# A nanobody against a Stentor glutaredoxin domain

The target is a glutaredoxin domain-containing protein from Stentor coeruleus: MGCQYSGYNNNDEIQTNISEPLIDIIKCQFEEYKVLVYSKSDCEDSQKVKQIFRQNDITFEYFEVDNMNEGPQLLVILQKITSRKNPPFVFIKGKFYGSSKEVKNGFASGELSKALLN

The starting binder is a nanobody: EVQLVESGGGLVQAGGSLRLSCAASGSLFNVRFMGWYRQAPGKQRVVVASIFGSGAPVYSNSVKGRFTISRDNAKNTVYLQMNSLKPEDTAVYYCWLWKLGGGDYWGQGTQVTVSS

The two are predicted to dock like this:
């Protein structure tokens, strides 16, 4: 579930030297927006999330990790923070909400609307 | 190896402005993040602002709208423009960078003191 980042493997994690100062900066980024999506540009699951938000007039911001020089570092940090391997990573009010499956299910159940209001 | 040299700190009245500079030198290949941290007396060092390799800035909530981070790639220098300074901004400000293959590098710090 989610889109594989094709250039990534476990050895890249060891070589990135991810540190607490770096993690702290990334946390500031996802806390800045009410709705934030870390996505991959050619990823169907990422597009499904964006479509749900657009069709329902939900304002959101997104960053395409495959189009950023720092993308591999972002992906490793996001994987550590969320315990998920692949984009999309959806944050609502600074809290990890889920991937495309959780957004789809949460919209159908009304739980997504509650997360947006809280 | 990497060296970071901060400058621009000092004593300023509340409401005033300061501009911090951080010149980076040494082996700067694969620098992906640069930024500023600060440490107030008796407190933990906390993030102030960062600029990503893509040029995207990030700010802590306590400085948004008042501080601006920028980078001059030709000079390997990062700047922190600090406006509308408050006594709560009093701290040692540390330049920081992170590079692939090398991890974190820190400057020696520069004192900023904001008097009421």
């Amino acid at each position: 579930m989610g889109c594989q980042y094709s250039g990534y493997n476990n050895n890249d994690e060891i070589q990135t030297n991810i540190s607490e100062p770096l993690i702290d900066i990334i946390k500031c980024q996802f806390e800045e927006y009410k709705v934030l999506v870390y996505s991959k540009s050619d990823c169907e699951d990422s597009q499904k999330v964006k479509q749900i938000f657009r069709q329902n007039d939900i304002t959101f911001e997104y960053f395409e990790v495959d189009n950023m020089n720092e993308g591999p570092q972002l992906l490793v940090i996001l994987q550590k923070i969320t315990s998920r391997k692949n984009p999309p990573f959806v944050f609502i009010k600074g809290k990890f909400y889920g991937s495309s499956k959780e957004v789809k299910n949460g919209f159908a159940s009304g739980e997504l609307s509650k997360a947006l209001l809280n | 190896e990497v060296q970071l040299v901060e400058s621009g700190g000092g004593l300023v009245q509340a409401g005033g402005s300061l501009r911090l500079s951080c010149a980076a030198s040494g082996s700067l290949f694969n620098v992906r993040f640069m930024g500023w941290y600060r440490q107030a007396p008796g407190k933990q060092r906390v993030v102030v602002a960062s600029i990503f390799g893509s040029g995207a800035p990030v700010y802590s909530n306590s400085v948004k709208g008042r501080f601006t981070i920028s980078r001059d790639n030709a000079k390997n220098t990062v700047y922190l423009q600090m406006n509308s300074l408050k006594p709560e901004d009093t701290a040692v400000y540390y330049c920081w960078l992170w590079k692939l293959g090398g991890g974190d590098y820190w400057g020696q710090g520069t004192q900023v003191t904001v008097s009421s």

The site spans the target's helical stretch from Glu20 to Glu32, including Pro21, Leu22 and Ile25, and the loop residues Met68 and Asn69 leading into helical Glu70 and Gln73. Numbering is sequential along each chain, without an antibody scheme. Nothing here is measured; all structures and effects are predicted.

Each mutant is built on the reference, the best design so far. Swaps always belong to the binder.

## The CDR loops and the Glu70 region

Mutant 1 combines F33Y, F52Y, G53F and Y59F. The two phenylalanines lie against target Glu70, with Leu22 and Ile25 among their other partners; Gly53 and Tyr59 make only glancing contact. Predicted affinity falls far below the reference. No reliable pose emerges, perhaps because the added bulk crowds the interface.

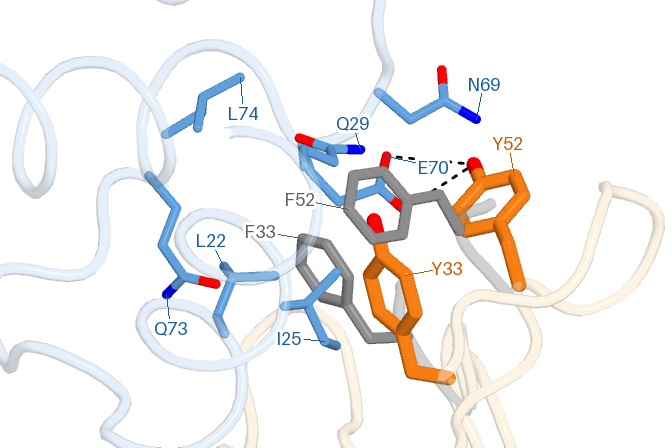
F52Y and F33Y near target Leu22, Ile25 and Glu70, with old side chains gray, new ones orange and target residues blue. In every panel, a dashed line is a polar contact in that particular model; the text follows the consensus of the predictions, so the two can differ.

Mutant 2 carries F52T, G53S and L100Y. Phe52 covers target Ile25, Ile26, Gln29 and Glu70, while Gly53 grazes Glu70 and Leu100 grazes Gln15 and Gln73. With these swaps, binding is predicted to improve, and this becomes the reference. The pose shifts, Thr52 hydrogen-bonds to target Glu70, and Tyr100 meets Asp12. A hydroxyl plausibly suits the carboxylate better than a ring does, though no swap is tested alone.

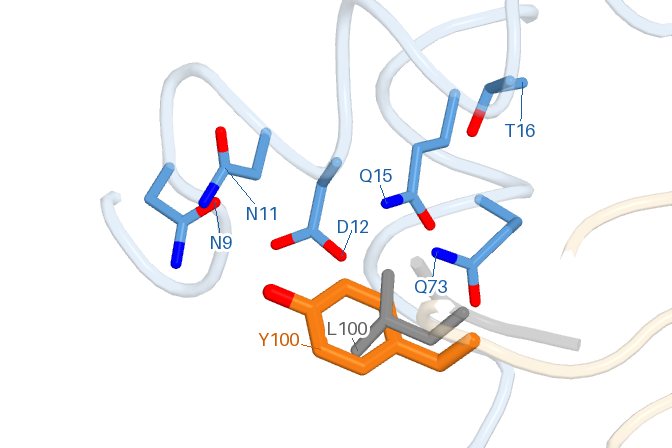
L100Y near target Asp12, Gln15 and Gln73.

Mutant 3 tries R32K, S50Y and S54G. Arg32 hydrogen-bonds to target Gln73, Ser54 does so to Glu70, and Ser50 rests on Ile25. The target is expected to find this a much looser partner. Its placement is uncertain; a lost hydroxyl or crowding at Ile25 could be responsible.

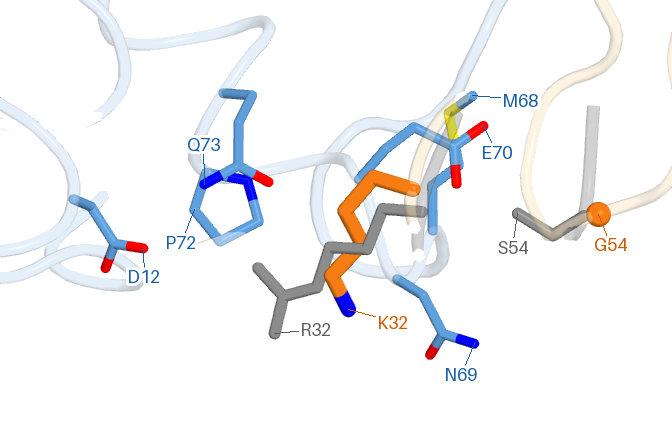
R32K and S54G, overlaid on the reference pose, near target Glu70 and Gln73.

Mutant 4 brings V31Q, R32N, F33S and V58I. Val31 has no steady partner, Arg32 and Phe33 both reach target Glu70 and Gln73, and Val58 touches Cys28 and Gln29. Computed affinity rises, making this the reference. In a shifted pose, Gln31's backbone bonds to target Asn69, Ser33 contacts Glu70 and Ile58 reaches Ile25. Binder Thr52 now meets Met68, and Ser53 bonds to Asn69's backbone. Smaller residues at 32 and 33 may let CDR2 settle against this loop.

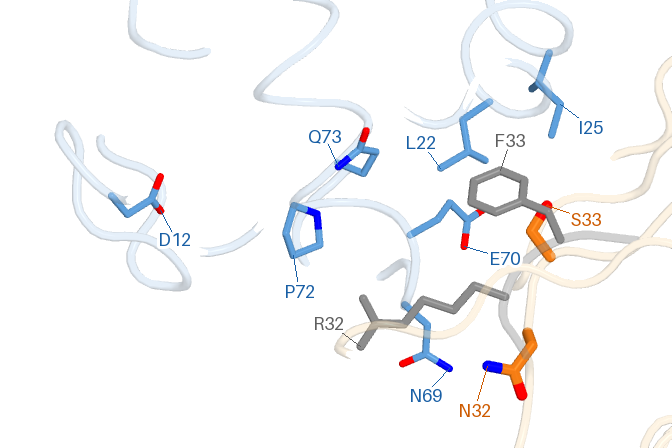
F33S and R32N near target Asn69, Glu70 and Gln73.

## CDR2 and its neighbours

Mutant 5 pairs S53K with I58Y. Ser53 hydrogen-bonds to target Asn69 and Glu70, and Ile58 lies against Ile25 and Cys28. If these are introduced, modelled binding weakens sharply. No dependable pose is found. Lysine could complement Glu70's charge, but probably cannot reproduce serine's short-range bonds.

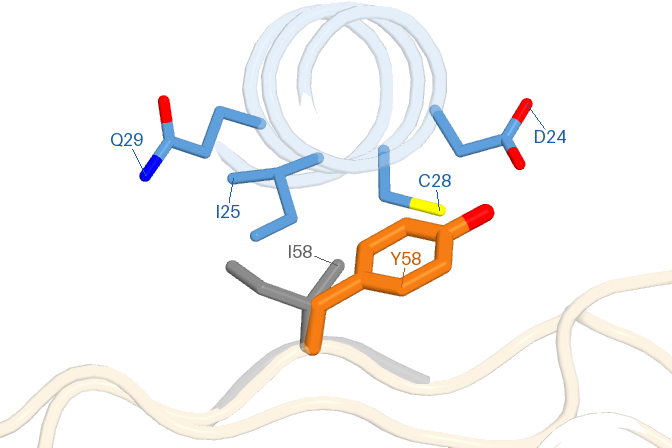
I58Y, overlaid on the reference pose, near target Ile25 and Cys28.

Mutant 6 contains F29W, N32L and I58Q. Phe29 leans on target Asn69, Asn32 brushes it, and Ile58 contacts Ile25 and Cys28. The prediction is a far looser partner. With the pose unresolved, the cause stays open among the three swaps.

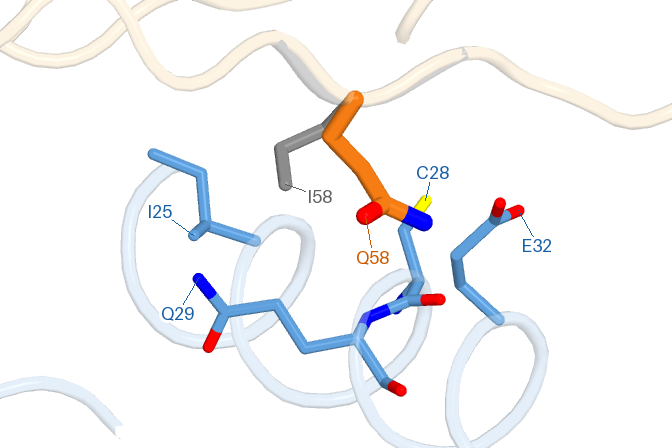
I58Q, overlaid on the reference pose, near target Ile25, Cys28 and Gln29.

Mutant 7 makes T52H and S53L, replacing the threonine against target Met68 and the serine bonded to Asn69 and Glu70. Predicted affinity drops steeply. The model cannot place the binder with confidence; both swaps remove a hydroxyl and add bulk where space may be limited.

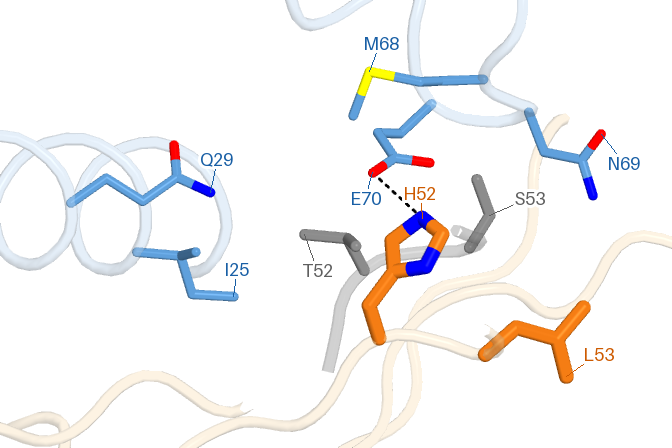
T52H and S53L near target Met68, Asn69 and Glu70.

Mutant 8 combines S33D, S50R, I58V and Y100F. Ser33 touches target Glu70, Ser50 and Ile58 touch Ile25, and Tyr100 now rests on Ile14 and Pro72. Binding is expected to weaken greatly. No clear pose results. Aspartate may repel Glu70, and arginine seems ill suited to hydrophobic Ile25.

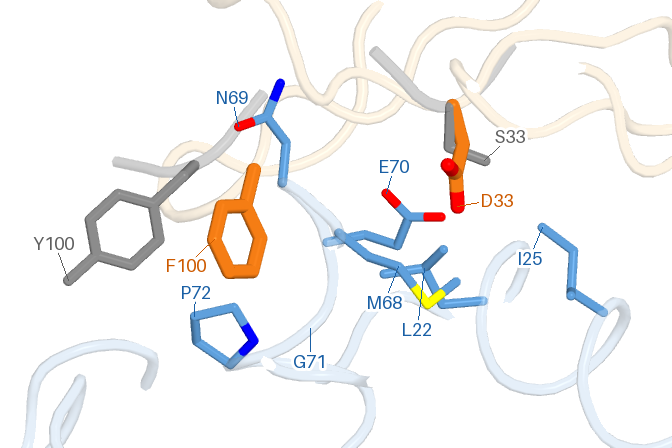
Y100F and S33D, overlaid on the reference pose, near target Glu70 and Pro72.

## Positions 31, 33 and 52 at the target's loop

Mutant 9 carries S33I, T52F and Y100L, whose old residues meet target Glu70, Met68, and Ile14 with Pro72, respectively. The target should find it a much looser partner, according to the model. The pose moves, Ile33 and Phe52 both abut target Glu70, and Leu100 has no steady contact. Binder Ser53 loses its bond to Asn69, suggesting that the larger residues disturb CDR2's fit.

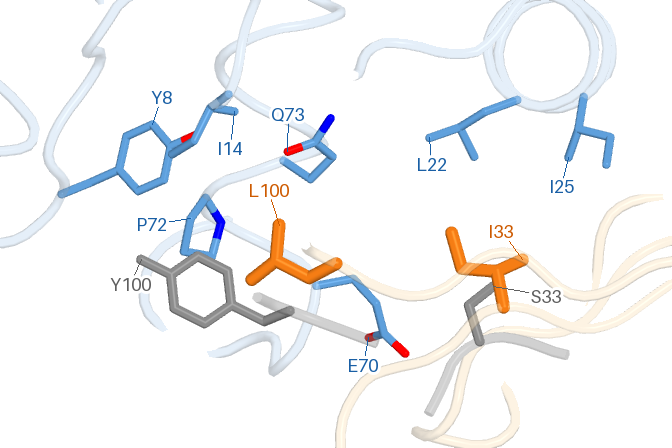
Y100L and S33I near target Ile14, Glu70 and Pro72.

Mutant 10 pairs Q31V with T52F. Gln31's backbone bonds to target Asn69, and Thr52 touches Met68. Computed affinity is far below the reference. Phe52 spreads across target Ile25, Met68 and Glu70, but Val31 disengages and Ser53 again loses Asn69. The extra packing apparently fails to repay the lost hydrogen bonds.

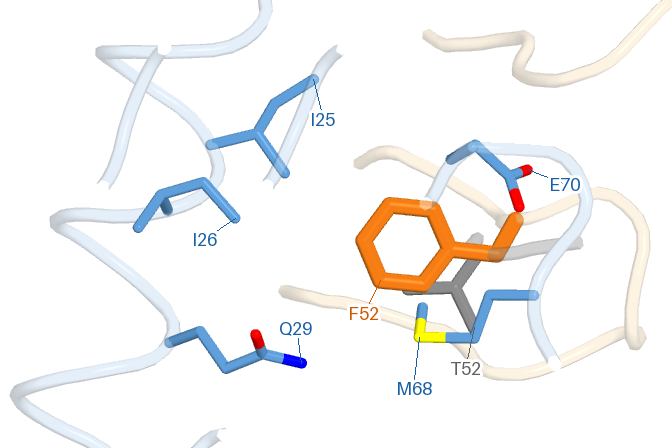
T52F near target Ile25, Met68 and Glu70.

Mutant 11 has F29S, Q31V, S33I and T52F. The first two positions contact target Asn69, the others Glu70 and Met68. Introducing them is predicted to weaken binding severely. Ser29 and Val31 hold nothing steadily, Ile33 and Phe52 press on target Glu70, and Ser53 loses all its hydrogen bonds, a likely source of the decline.

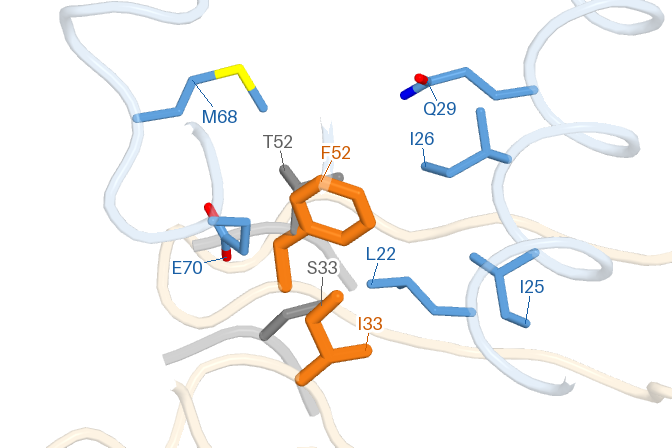
T52F and S33I near target Met68 and Glu70.

Mutant 12 applies Q31I, S33L, T52F and S53G to residues that together hold target Met68, Asn69 and Glu70. A much looser partner is expected. There is no trustworthy pose, plausibly because four polar side chains vanish from a largely polar patch.

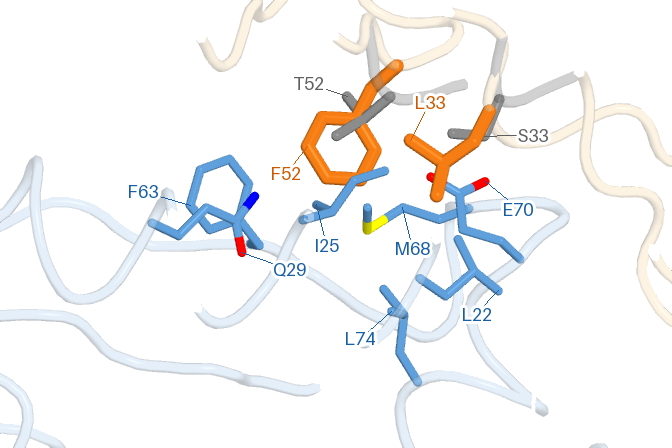
T52F and S33L, overlaid on the reference pose, near target Ile25, Met68 and Glu70.

## The Ile25 helix and the flanking contacts

Mutant 13 joins F29S and I58T. Phe29 rests on target Asn69, and Ile58 on Ile25 and Cys28. Predicted affinity roughly matches the reference, which stays in place. Ser29 hydrogen-bonds to target Asn69, while Thr58 contacts Cys28 and Gln29. Threonine, branched like isoleucine, seems an adequate substitute, although opposing effects could cancel.

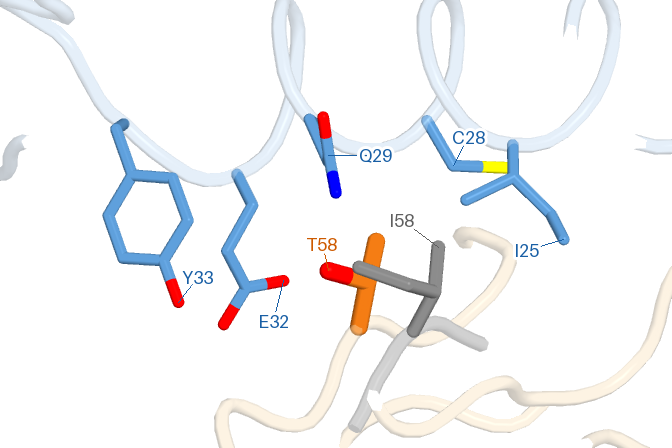
I58T near target Ile25, Cys28 and Gln29.

Mutant 14 carries Q31E, T52L, I58V and W96F. Gln31 contacts target Asn69, Thr52 Met68, and Ile58 Ile25 and Cys28; Trp96 spans Pro21, Leu22 and Ile25. Modelled binding weakens greatly. Binder Glu31 and Val58 preserve their positions' contacts, but Phe96 retains only Pro21, Leu52 leaves Met68, and Ser53 loses Asn69. Poorer hydrophobic coverage and a disturbed CDR2 may both contribute.

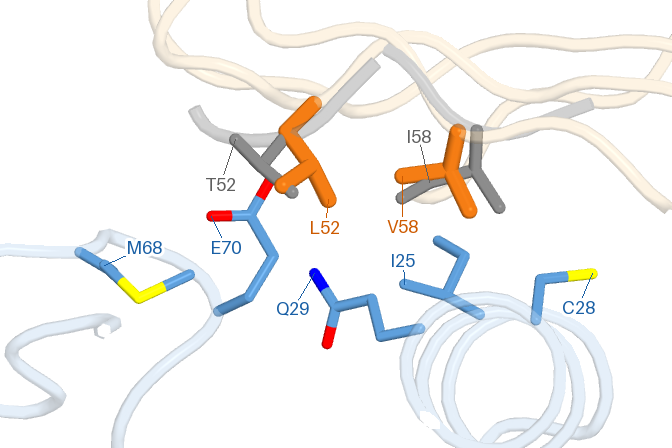
T52L and I58V near target Ile25, Cys28, Met68 and Glu70.

Mutant 15 tries N32L, T52H and W98T. Asn32 skims target Asn69, Thr52 touches Met68, and Trp98 bridges Leu22, Glu70 and Gln73. The target is predicted to find it a far looser partner. The pose is undetermined. Threonine probably cannot fill the indole's space, though both other swaps also appear in earlier poor performers.

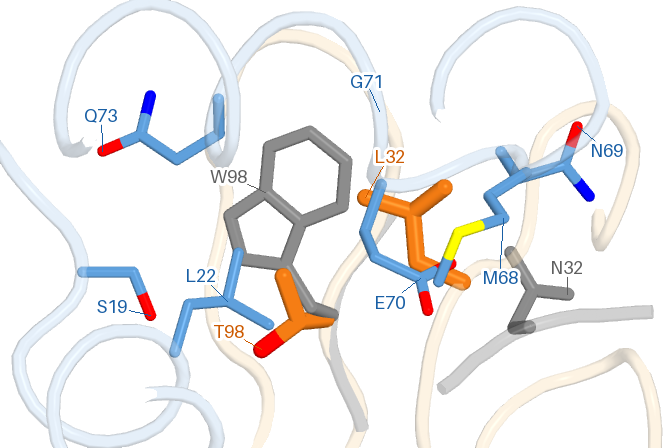
W98T and N32L, overlaid on the reference pose, near target Leu22, Asn69 and Gln73.

Mutant 16 pairs S53I with Y59L. Ser53 bonds to target Asn69 and Glu70, whereas Tyr59 only grazes Cys28. Computed affinity decreases sharply. Ile53 merely rests against target Asn69, Leu59 has no steady partner, and Thr52 loses Met68. The missing hydrogen bonds at 53 are the likeliest explanation.

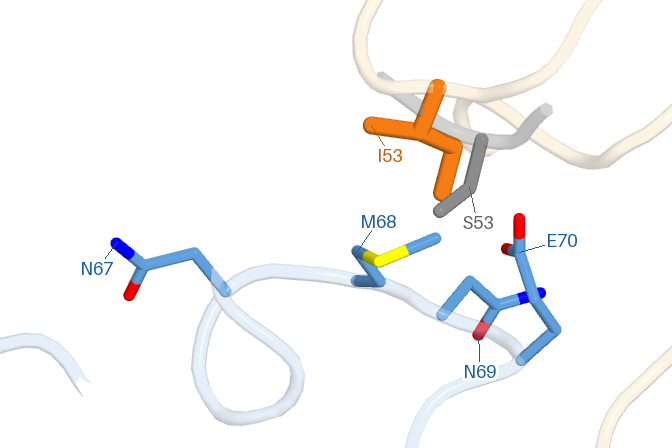
S53I near target Met68, Asn69 and Glu70.

Mutant 17 combines S33L, W98E and G101K. Ser33 touches target Glu70, Trp98 covers Leu22, Glu70 and Gln73, and Gly101 has no regular contact. Binding is expected to become much weaker. No convincing pose appears; glutamate at 98 would remove a broad surface and bring like charge toward Glu70.

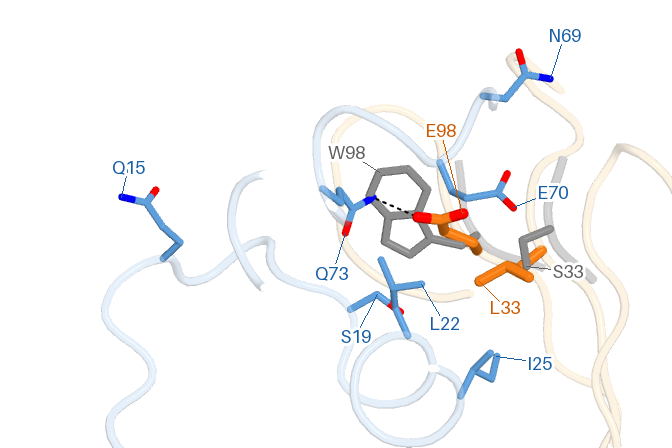
W98E and S33L near target Leu22, Glu70 and Gln73.

Mutant 18 makes S33A and Y59A. Ser33 sits against target Glu70, and Tyr59 lightly touches Cys28. The model makes this a tighter partner, and it becomes the reference. Ala33 keeps the Glu70 contact and Ala59 makes no steady one. Binder Ser53 adds packing against Asn69, while Ile58 trades Ile25 for target Glu32. Trimming may ease the fit, but the contacts do not clearly explain the gain.

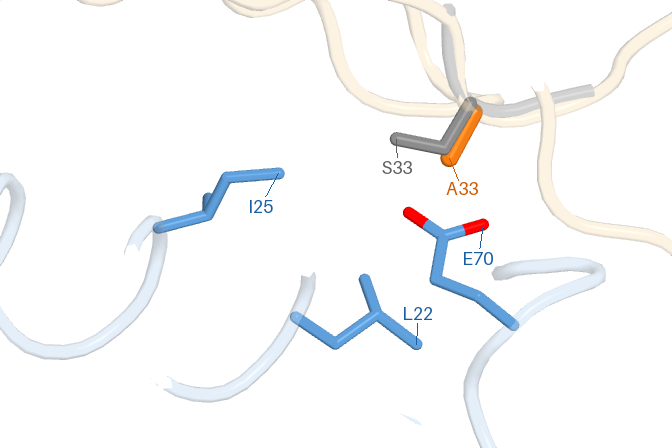
S33A near target Leu22, Ile25 and Glu70.

Mutant 19 carries Q31K and Y100K. Gln31 now only brushes target Asn69, and Tyr100 lies on Ile14 and Pro72. Predicted affinity is about level with the reference, which is retained. Lys31's backbone bonds to target Asn69, and Lys100 keeps Pro72. Backbone bonding needs no particular side chain, and lysine's long stem may partly replace the ring.

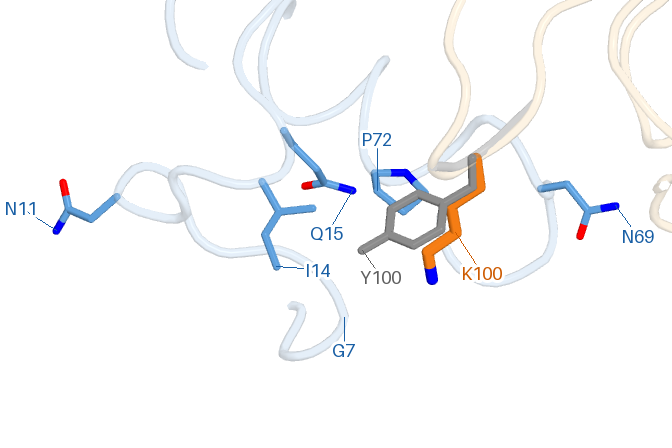
Y100K near target Ile14 and Pro72.

## The whole interface

The best design is mutant 18, with a confidently modelled interface and far stronger predicted binding than the start: EVQLVESGGGLVQAGGSLRLSCAASGSLFNQNAMGWYRQAPGKQRVVVASITSSGAPIASNSVKGRFTISRDNAKNTVYLQMNSLKPEDTAVYYCWLWKYGGGDYWGQGTQVTVSS

It carries V31Q, R32N, F33A, F52T, G53S, V58I, Y59A and L100Y.

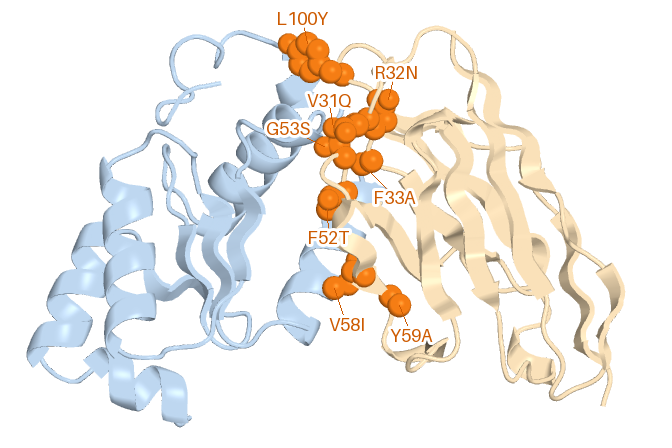
The final complex, with the target pale blue, the binder pale orange and changed side chains as orange spheres.

The predictions favor broad aromatic cover on the target's hydrophobic patch. Binder Trp96 spans Pro21, Leu22 and Ile25, Trp98 links Leu22 to Glu70 and Gln73, and Tyr37 and Trp106 flank Pro21. Nearby, binder Asp104 hydrogen-bonds to target Ser19.

At target Met68, Asn69 and Glu70, they favor small side chains: alanine or serine at binder position 33, threonine at 52, and a hydrogen-bonding serine at 53. A compact branched residue such as isoleucine or threonine suits 58, and 59 needs no ring. Positions 29, 31 and 100 appear more permissive.

They disfavor bulk at binder positions 33, 50, 52 and 53, acidic residues facing target Glu70, and replacing Trp96 or Trp98. Since every mutant combines swaps, these preferences are inferred from recurring patterns rather than isolated effects.